# Designing a minibinder against an actinomycete Nudix hydrolase

The target was a Nudix hydrolase domain-containing protein from Actinomycetes, possibly a single domain of it. The site consisted mostly of loops and strands bearing aromatic, proline and basic residues. The starting binder had 64 residues and three helices.

Target sequence: MTDRRSAGVLVFRRDEHGTVLVLLGHMGGPFWARKDAGAWSIPKGEYEPDAEESTVAARREFAEELGVPVPEGPWIPLGEVRYGSGRGRKVLTAWAVAGDLDPAEVVPGTFEMEWPPRSGRTATFPEIDRVDWFDLPTAHDKLVAGQRPYLDRLADRLRGDQDHSRPVISS

Starting binder: MDLYDLLKELGLEELYDKVEEILDKYGDDSFDFDFEDPEAEKERNEIWEKVYKKYLKKIKEENK

Structure prediction before any mutation:
């Protein structure tokens, strides 16, 4: 039994008042279409860790899902989150990248599934059906629960960078 | 047609709140309503048996 591995990018920016905003995508498909709270995700996708570096996968999946490249700039590691159980264990690795992105420029990638259930018919849906910018408190409400730790980690990384009181990072 | 539209067409729109509860309880970014969790599968299957029964009936009527 092998954990499924995904990699993703949390794009962030600061508005004119210094407020951190993060870019999330709303999950597409027939089950998520009407749900808002707990229905948004960072852009991410599965990869084979033996064949592809996680940063390469995260960059590739971002472009595939949103139709635009990850913004240029340094990648801030946010580490792993683990969720699921038994047969469905998942590991997501993510980075934060500062940048700007116009939601109107997004061209969603698609997936196919049998729909309606047991119909024998196949339908096509966007993987991410829209994107938007949220401040961190709002993003906590929007984001699927398993990914919420990334928001706290981002806030911690940015507070350490902006705090002139000498952060306690020895490594 | 999303899931809510399907439920409404079948007269089952009252089940939609239960779907959101399952997504909240078991959902982690799965788009196919399959969480690989026996308890989630049980709750999902209770919904699907109702949907499937009505959906098949509707298809048979449309093919007359």
């Amino acid at each position: 039994m092998t954990d499924r591995r995904s990699a993703g990018v949390l794009v962030f920016r600061r508005d004119e008042h210094g407020t951190v905003l993060v870019l999330l995508g709303h999950m597409g498909g027939p089950f998520w279409a009407r749900k808002d709270a707990g229905a948004w995700s960072i852009p991410k996708g599965e990869y084979e860790p033996d064949a592809e570096e996680s940063t390469v996968a995260a960059r590739r999946e971002f472009a595939e899902e949103l139709g635009v490249p990850v913004p240029e700039g340094p990648w801030i590691p946010l580490g792993e989150v683990r969720y699921g159980s038994g047969r469905g264990r998942k590991v997501l690795t993510a980075w934060a990248v500062a940048g700007d992105l116009d939601p109107a420029e997004v061209v969603p990638g698609t997936f196919e599934m049998e729909w309606p259930p047991r119909s024998g018919r196949t339908a096509t849906f966007p993987e991410i059906d829209r994107v938007d910018w949220f401040d961190l408190p709002t993003a906590h409400d929007k984001l699927v629960a398993g990914q919420r730790p990334y928001l706290d980690r981002l806030a911690d990384r940015l507070r350490g960078d902006q705090d002139h009181s000498r952060p306690v990072i020895s490594s | 047609m999303d899931l809510y539209d399907l439920l409404k067409e079948l007269g089952l729109e009252e089940l939609y709140d239960k779907v959101e509860e399952i997504l909240d309880k078991y959902g982690d970014d799965s788009f196919d309503f399959d969480f690989e969790d026996p308890e989630a599968e049980k709750e999902r299957n209770e919904i699907w048996e109702k949907v499937y029964k009505k959906y098949l009936k509707k298809i048979k009527e449309e093919n007359k």

All structures and binding effects here were computed, not measured, and could be mistaken. Each mutant was made from the incumbent, the best design up to that point, and compared with it. Residues are the binder's unless identified as the target's.

## 1. M1F, D2H, D24S

Met1 hydrogen-bonded through its backbone to target Trp115, while Asp2 and Asp24 formed salt bridges with target Arg34 and Lys35, respectively. The mutant ranked lower. Phe1 kept the backbone bond and Ser24 hydrogen-bonded to the lysine, but both salt bridges disappeared, as did another from Asp5 to the arginine. Poorer charge pairing was the likely cost.

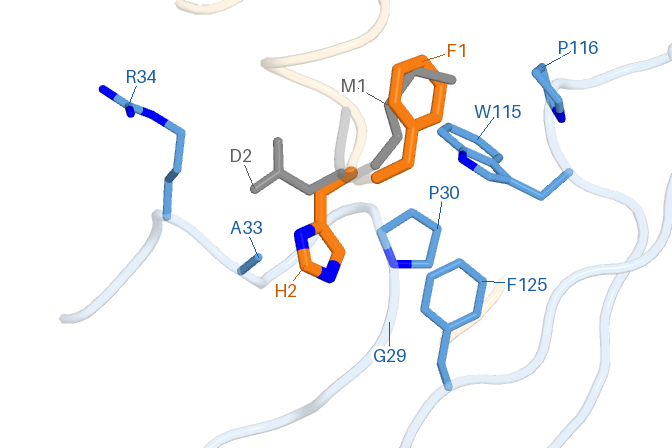
D2H and M1F near target Pro30, Arg34, Trp115 and Phe125, with old side chains gray, new ones orange and target residues blue. Throughout, dashed lines are the polar contacts of just the one model drawn; some don't hold up in repeat predictions, and the text doesn't count them.

## 2. D2A, Y16H, F31W

Asp2 and Tyr16 both met target Arg34, and the binder's Phe31 rested on target Phe111. This was a much poorer predicted binder. Ala2 and His16 only grazed the target, while Trp31 still reached target Phe111. The missing salt bridge probably mattered, though the bulkier ring may have contributed.

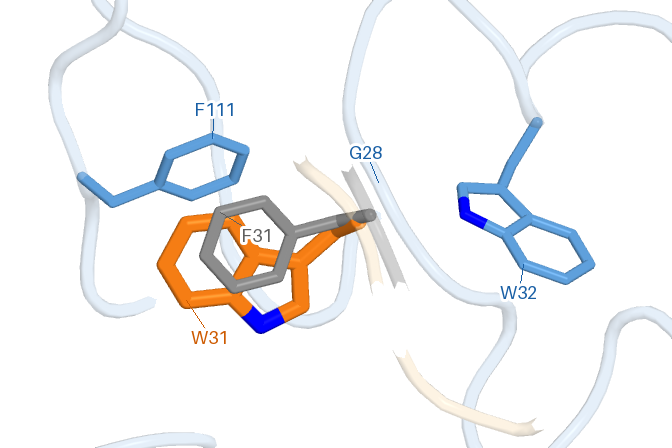
F31W beside target Gly28, Trp32 and Phe111.

## 3. D2F, L3F, D29L

Asp2 paired with target Arg34, and Leu3 lay against target Phe31 and Trp115. Asp29, in the loop after helix 2, bridged target Lys44 and Lys90 and hydrogen-bonded to target Tyr83. The mutant ranked far lower, and no reliable pose emerged. Exchanging two acids for hydrophobic residues plausibly left the target's positive charges without partners.

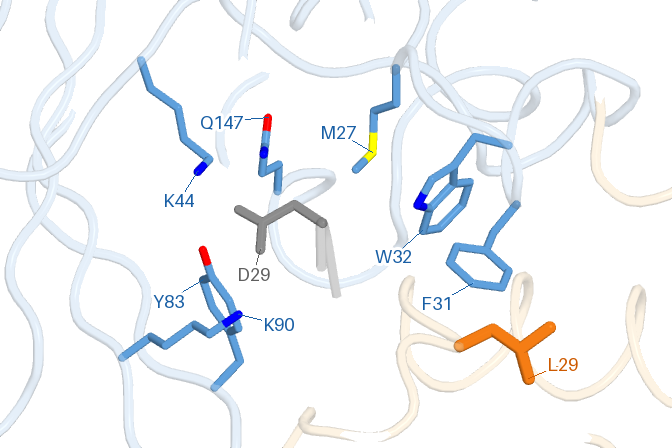
D29L laid onto the incumbent's pose, near target Lys44, Tyr83 and Lys90.

## 4. M1I, E20D, L23E

Met1 made its backbone bond to target Trp115. In helix 2, Glu20 touched target Lys35, and Leu23 covered target Trp32 and Lys35. The replacements were predicted to destabilize the complex. Ile1 kept the bond, but Asp20 lost steady contact and the binder shifted. Glu23 took over Asp24's salt bridge to the lysine, apparently sacrificing hydrophobic packing for no extra charge pair.

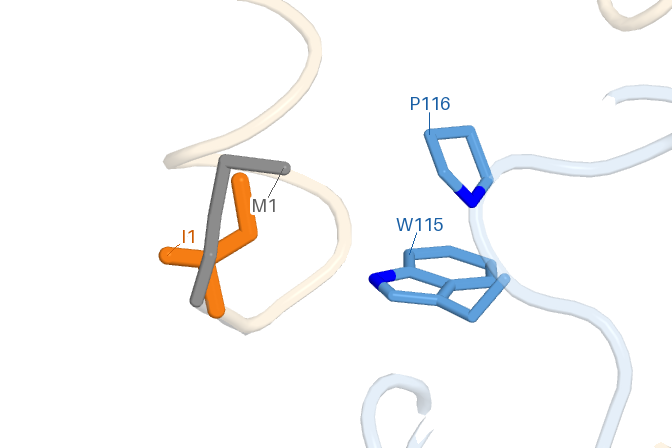
M1I next to target Trp115 and Pro116.

## 5. L3F, F31I, Y55K

Leu3 contacted target Phe31 and Trp115, the binder's Phe31 met target Phe111, and Tyr55 in helix 3 lay on target Pro116 and Ser119. The result was a poorer predicted binder. Phe3 and Ile31 retained those partners, whereas Lys55 traded the packing for a hydrogen bond to the backbone of target Pro117. Leu6 also left target Pro116, so uncovering that proline may have hurt.

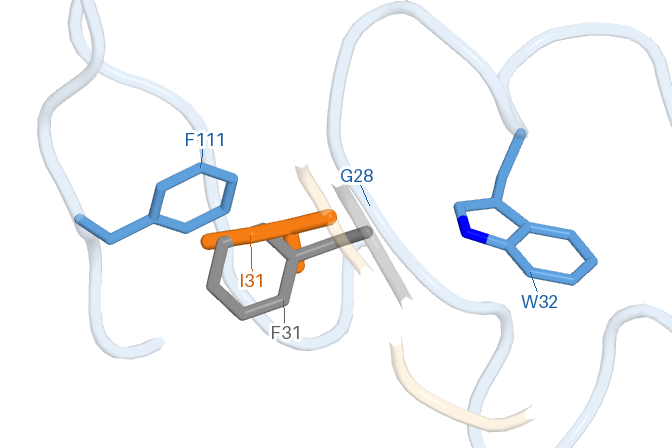
F31I beside target Gly28, Trp32 and Phe111.

## 6. G27P, F33M, W48F

Gly27 had no lasting target contact. Phe33 in the loop and Trp48 in helix 3 both leaned on target Phe31, with Trp48 also reaching target Pro117. The mutant ranked higher and became the incumbent. Met33 and Phe48 kept the same partners, Pro27 brushed target Tyr83 and Gly84, and Asp29 gained target Val144. Proline may have stiffened the loop, or the smaller side chains may have fitted better; their effects could not be separated.

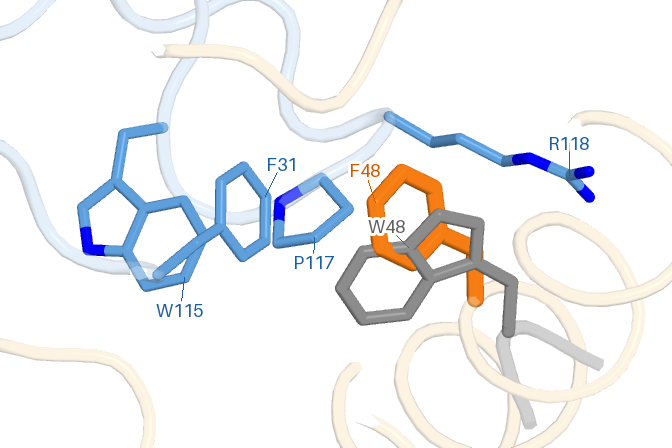
W48F among target Phe31, Trp115, Pro117 and Arg118.

## 7. L3F, D32K, D37E

Leu3 sat against target Phe31 and Trp115, Asp32 touched target Met113, and Asp37 hydrogen-bonded to target Ser85. The mutant was a poorer predicted binder. Phe3 added contact with target Pro30, and Lys32 with target Phe111, but Glu37 lost the hydrogen bond. Asp29 also lost its bond to target Tyr83, suggesting that extra packing did not repay the disrupted polar contacts.

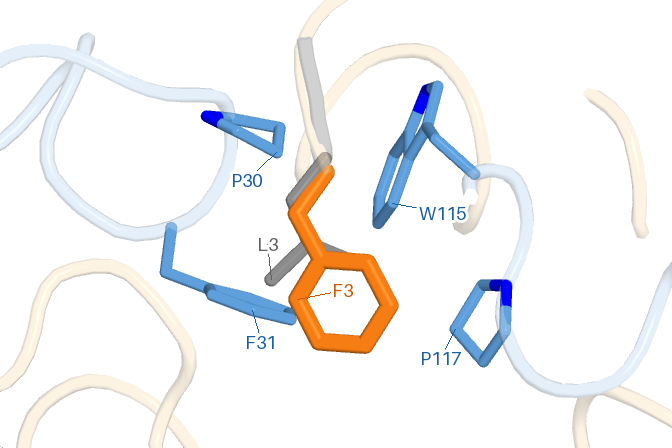
L3F among target Pro30, Phe31, Trp115 and Pro117.

## 8. L3K, Y26F, M33H

Leu3 and Met33 both packed against target Phe31, while Tyr26 scarcely reached target Ser85. These replacements were predicted to destabilize the complex greatly, and the mutant could not be placed with confidence. Lysine and histidine probably made poor neighbors for the target's nonpolar ring.

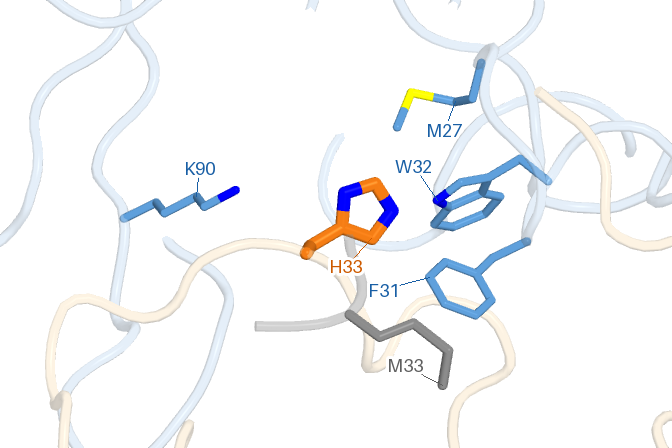
M33H laid onto the incumbent's pose, near target Met27, Phe31 and Trp32.

## 9. D29N, F48L, E49R

Asp29 bridged target Lys44 and Lys90, Phe48 covered target Phe31 and Pro117, and Glu49 paired with target Arg118. The mutant ranked lower. Neutral Asn29 made only glancing contacts, and neither Leu48 nor Arg49 held on to the target. Asp32 picked up a salt bridge to target Lys90, evidently too little to offset the lost charge pairs and packing.

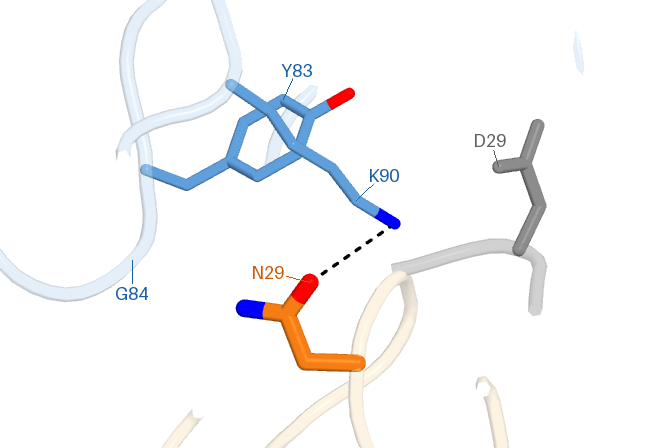
D29N near target Tyr83, Gly84 and Lys90, with the old binder laid onto the new pose.

## 10. L3Y, Y4F, E49K

Leu3 touched target Phe31 and Trp115, Tyr4 lay along target Arg34, and Glu49 formed a salt bridge with target Arg118. A much poorer predicted binder resulted. Tyr3 and Phe4 kept their partners, but Lys49 had none, and the pose moved, breaking Asp29's bond to target Tyr83. Repulsion from target Arg118 and added bulk at position 3 were both plausible causes.

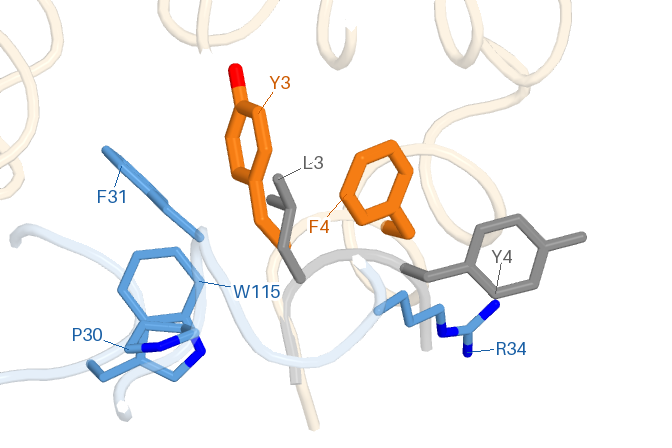
L3Y and Y4F near target Pro30, Phe31, Arg34 and Trp115.

## 11. L3E, N45E, V51M

Leu3 nestled against target Phe31 and Trp115, whereas Asn45 and Val51 only skimmed target Arg118 and Pro117, respectively. The mutant ranked far lower and had no trustworthy pose. Placing a carboxylate against two aromatic rings was the likeliest problem, since the other positions had contributed little contact.

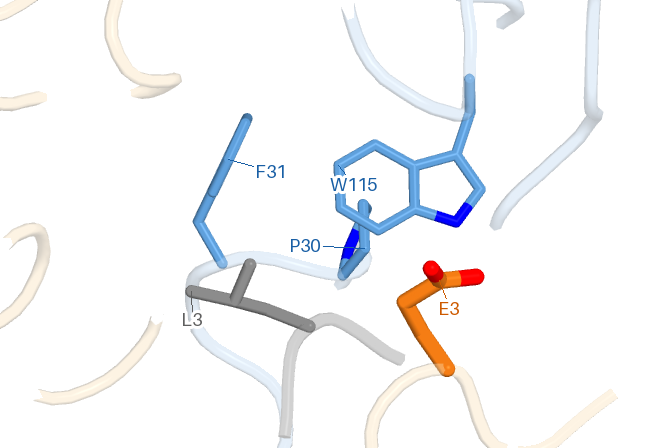
L3E laid onto the incumbent's pose, near target Pro30, Phe31 and Trp115.

## 12. L3R, M33Y, F48I

Leu3, Met33 and Phe48 all converged on target Phe31. Replacing them was predicted to destabilize the complex severely, and no convincing binding arrangement was found. Adding a charge and reshaping two other side chains probably disrupted the hydrophobic cluster around that ring.

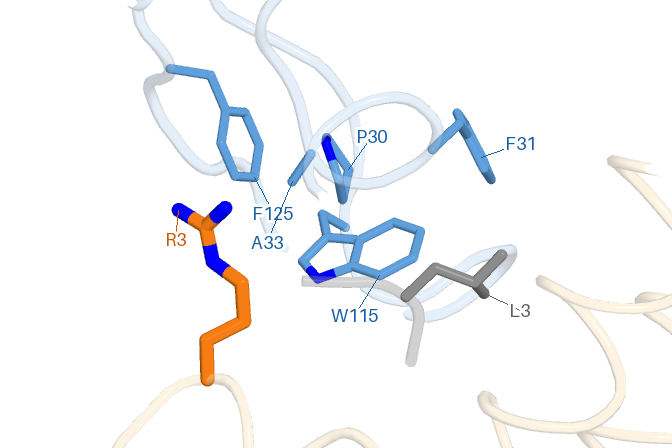
L3R laid onto the incumbent's pose, near target Pro30, Phe31, Trp115 and Phe125.

## 13. F31V, D32E, Y55K

The binder's Phe31 touched target Met27, Phe111 and Glu127, and Asp32 touched target Met113. Tyr55 packed on target Pro116 and hydrogen-bonded to target Arg121. The mutant was a poorer predicted binder. Val31 exchanged target Glu127 for Gly28, Glu32 moved to target Phe111, and Lys55 lost steady contact. As in mutant 5, Leu6 came off target Pro116, again pointing toward the missing tyrosine, although both mutants also had a beta-branched residue at position 31.

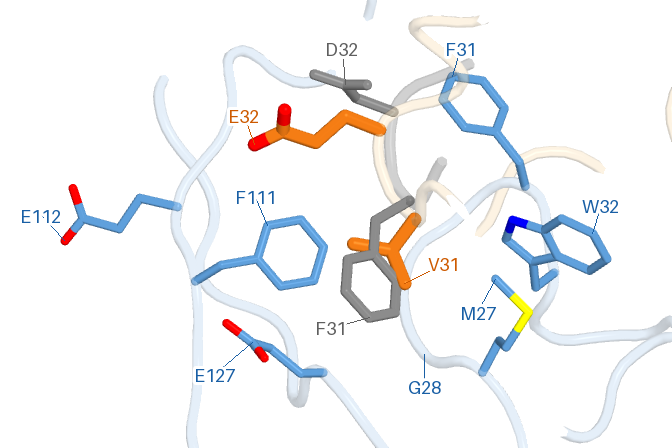
F31V and D32E near target Met27, Gly28, Phe111 and Glu127.

## 14. D5E, F31L, E36D

Asp5 paired with target Arg34, the binder's Phe31 contacted target Met27, Phe111 and Glu127, and Glu36 made backbone hydrogen bonds with target Arg87 and Gly88. The replacements were predicted to stabilize the complex, and this mutant became the incumbent. Glu5 and Leu31 preserved their contacts and Val51 settled onto target Pro117, but Asp36 lost the backbone bonds. The contacts did not clearly explain the gain.

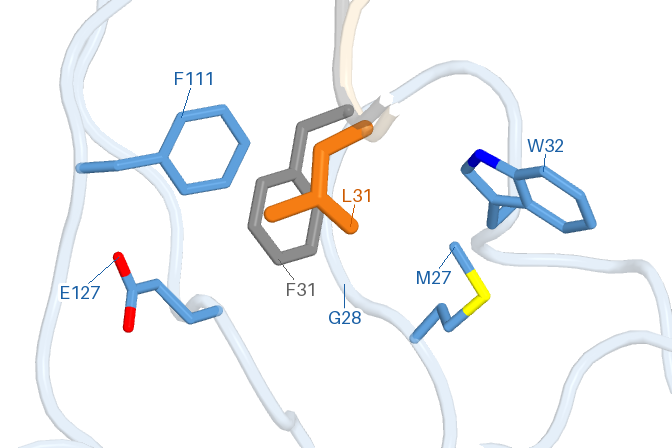
F31L among target Met27, Trp32, Phe111 and Glu127.

## 15. D32K, D37E, N45D

Asp32 rested on target Met113, while Asp37 and Asn45 lightly touched target Ser85 and Arg118, respectively. The mutant ranked about level with the incumbent, which was retained. Lys32 added target Phe111 and a hydrogen bond to the backbone of target Glu112, Glu37 packed on the serine, and Asp45 remained marginal. Mutant 7 had shared D32K and D37E, so L3F became the likelier cause of that earlier drop, though the backgrounds differed.

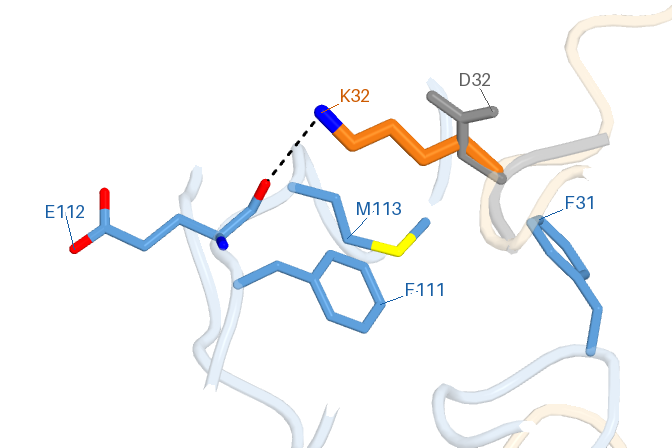
D32K near target Phe111, Glu112 and Met113.

## 16. Y4E, D32E, F35Y

Tyr4 lay against target Arg34, Asp32 met target Met113, and Phe35 just reached target Ser85. This was a far poorer predicted binder, with no dependable pose. An acid near the arginine was not enough, perhaps because the tyrosine's flat ring mattered more, but without a pose the cause remained uncertain.

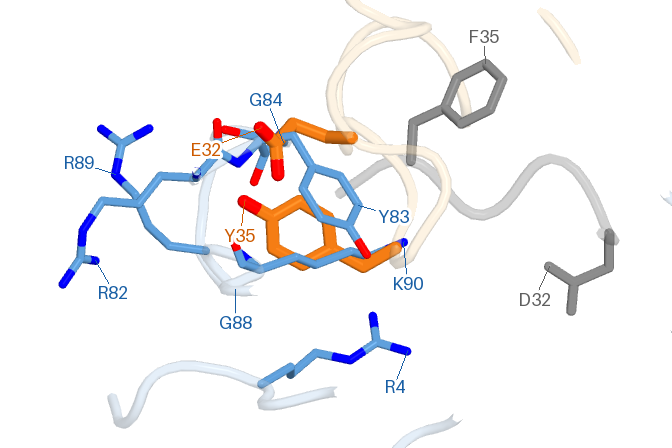
D32E and F35Y laid onto the incumbent's pose, near target Tyr83, Gly84 and Lys90.

## 17. D2E, Y4S, Y52F

Asp2 and Tyr4 both engaged target Arg34, and Tyr52 packed on target Arg118. The mutant ranked lower. Phe52 kept its contact, but Glu2 and Ser4 disengaged, and the backbone bonds from Met1 to target Trp115 and from Leu3 to target Pro30 were lost. The two replacements near the N-terminus probably unseated the start of helix 1.

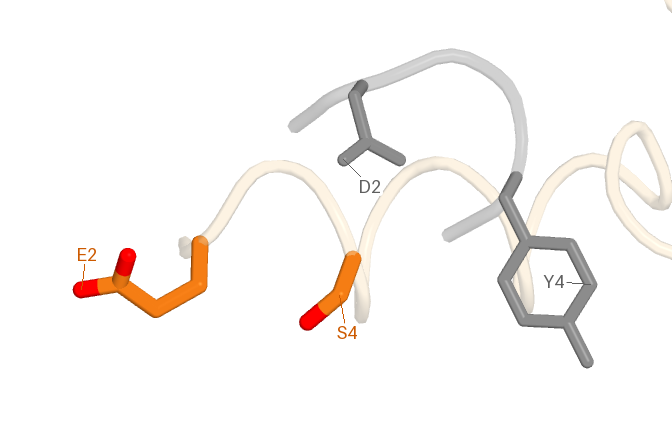
D2E and Y4S, with the old binder laid onto the new pose and no target residue close enough to draw.

## 18. D28L, D29F, M33F

Asp28 paired with target Lys90, Asp29 bound target Lys44 and Tyr83, and Met33 touched target Phe31. The replacements were predicted to destabilize the complex markedly. Phe29 packed broadly and Phe33 kept its partner, but Leu28 made only faint contact, and both salt bridges and the hydrogen bond vanished. Hydrophobic packing apparently could not substitute for charge pairing here.

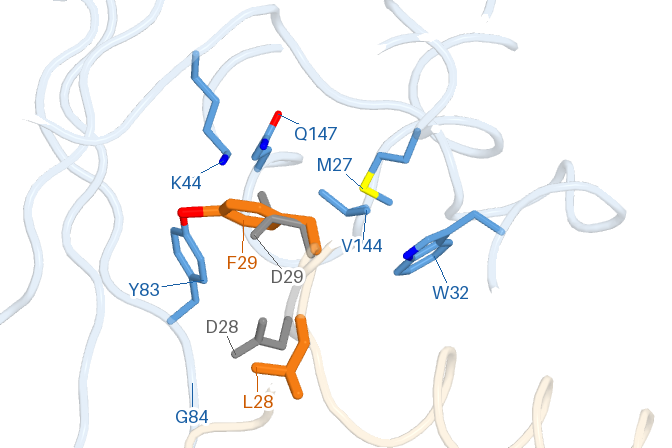
D29F and D28L near target Trp32, Lys44, Tyr83 and Val144.

## The final design

Mutant 14 was the best overall and a better predicted binder than the start, with a confidently modelled interface. It carried G27P, F33M and W48F from mutant 6, plus D5E, F31L and E36D.

Final binder: MDLYELLKELGLEELYDKVEEILDKYPDDSLDMDFDDPEAEKERNEIFEKVYKKYLKKIKEENK

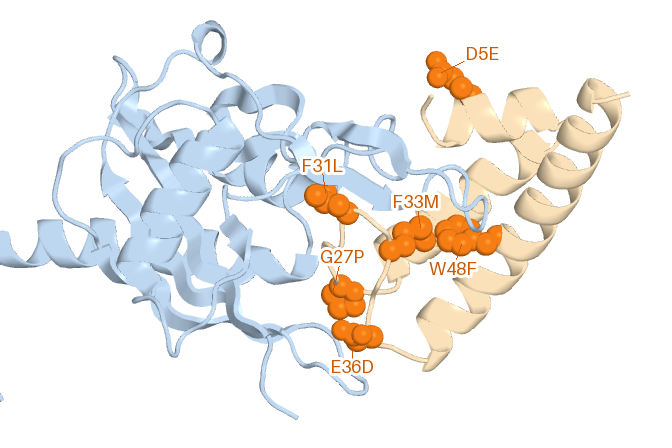
The final complex, with the target pale blue, the binder pale orange and side chains differing from the start shown as orange spheres.

## What the target wanted

Because replacements came in threes, preferences at single positions remained inferences. The predictions favored a hydrophobic cluster of Leu3, Met33 and Phe48 around target Phe31, with Leu31 against target Met27 and Phe111. Leu6, Val51 and Tyr55 covered target Pro116 and Pro117, while aromatic rings at positions 4 and 52 lay along target Arg34 and Arg118.

Around this packing, the predictions favored acids facing the target's positive charges: Asp2 and Glu5 at Arg34, Asp24 at Lys35, Asp28 at Lys90, Asp29 at Lys44, and Glu49 at Arg118. Backbone hydrogen bonds from positions 1, 3 and 30 completed the interface.

The changes to avoid, by these predictions, were charged or aromatic residues at position 3, neutralizing or reversing the paired acids, and removing the rings at positions 4, 48 and 55. Tryptophan, isoleucine and valine at position 31 also appeared only in lower-ranked mutants.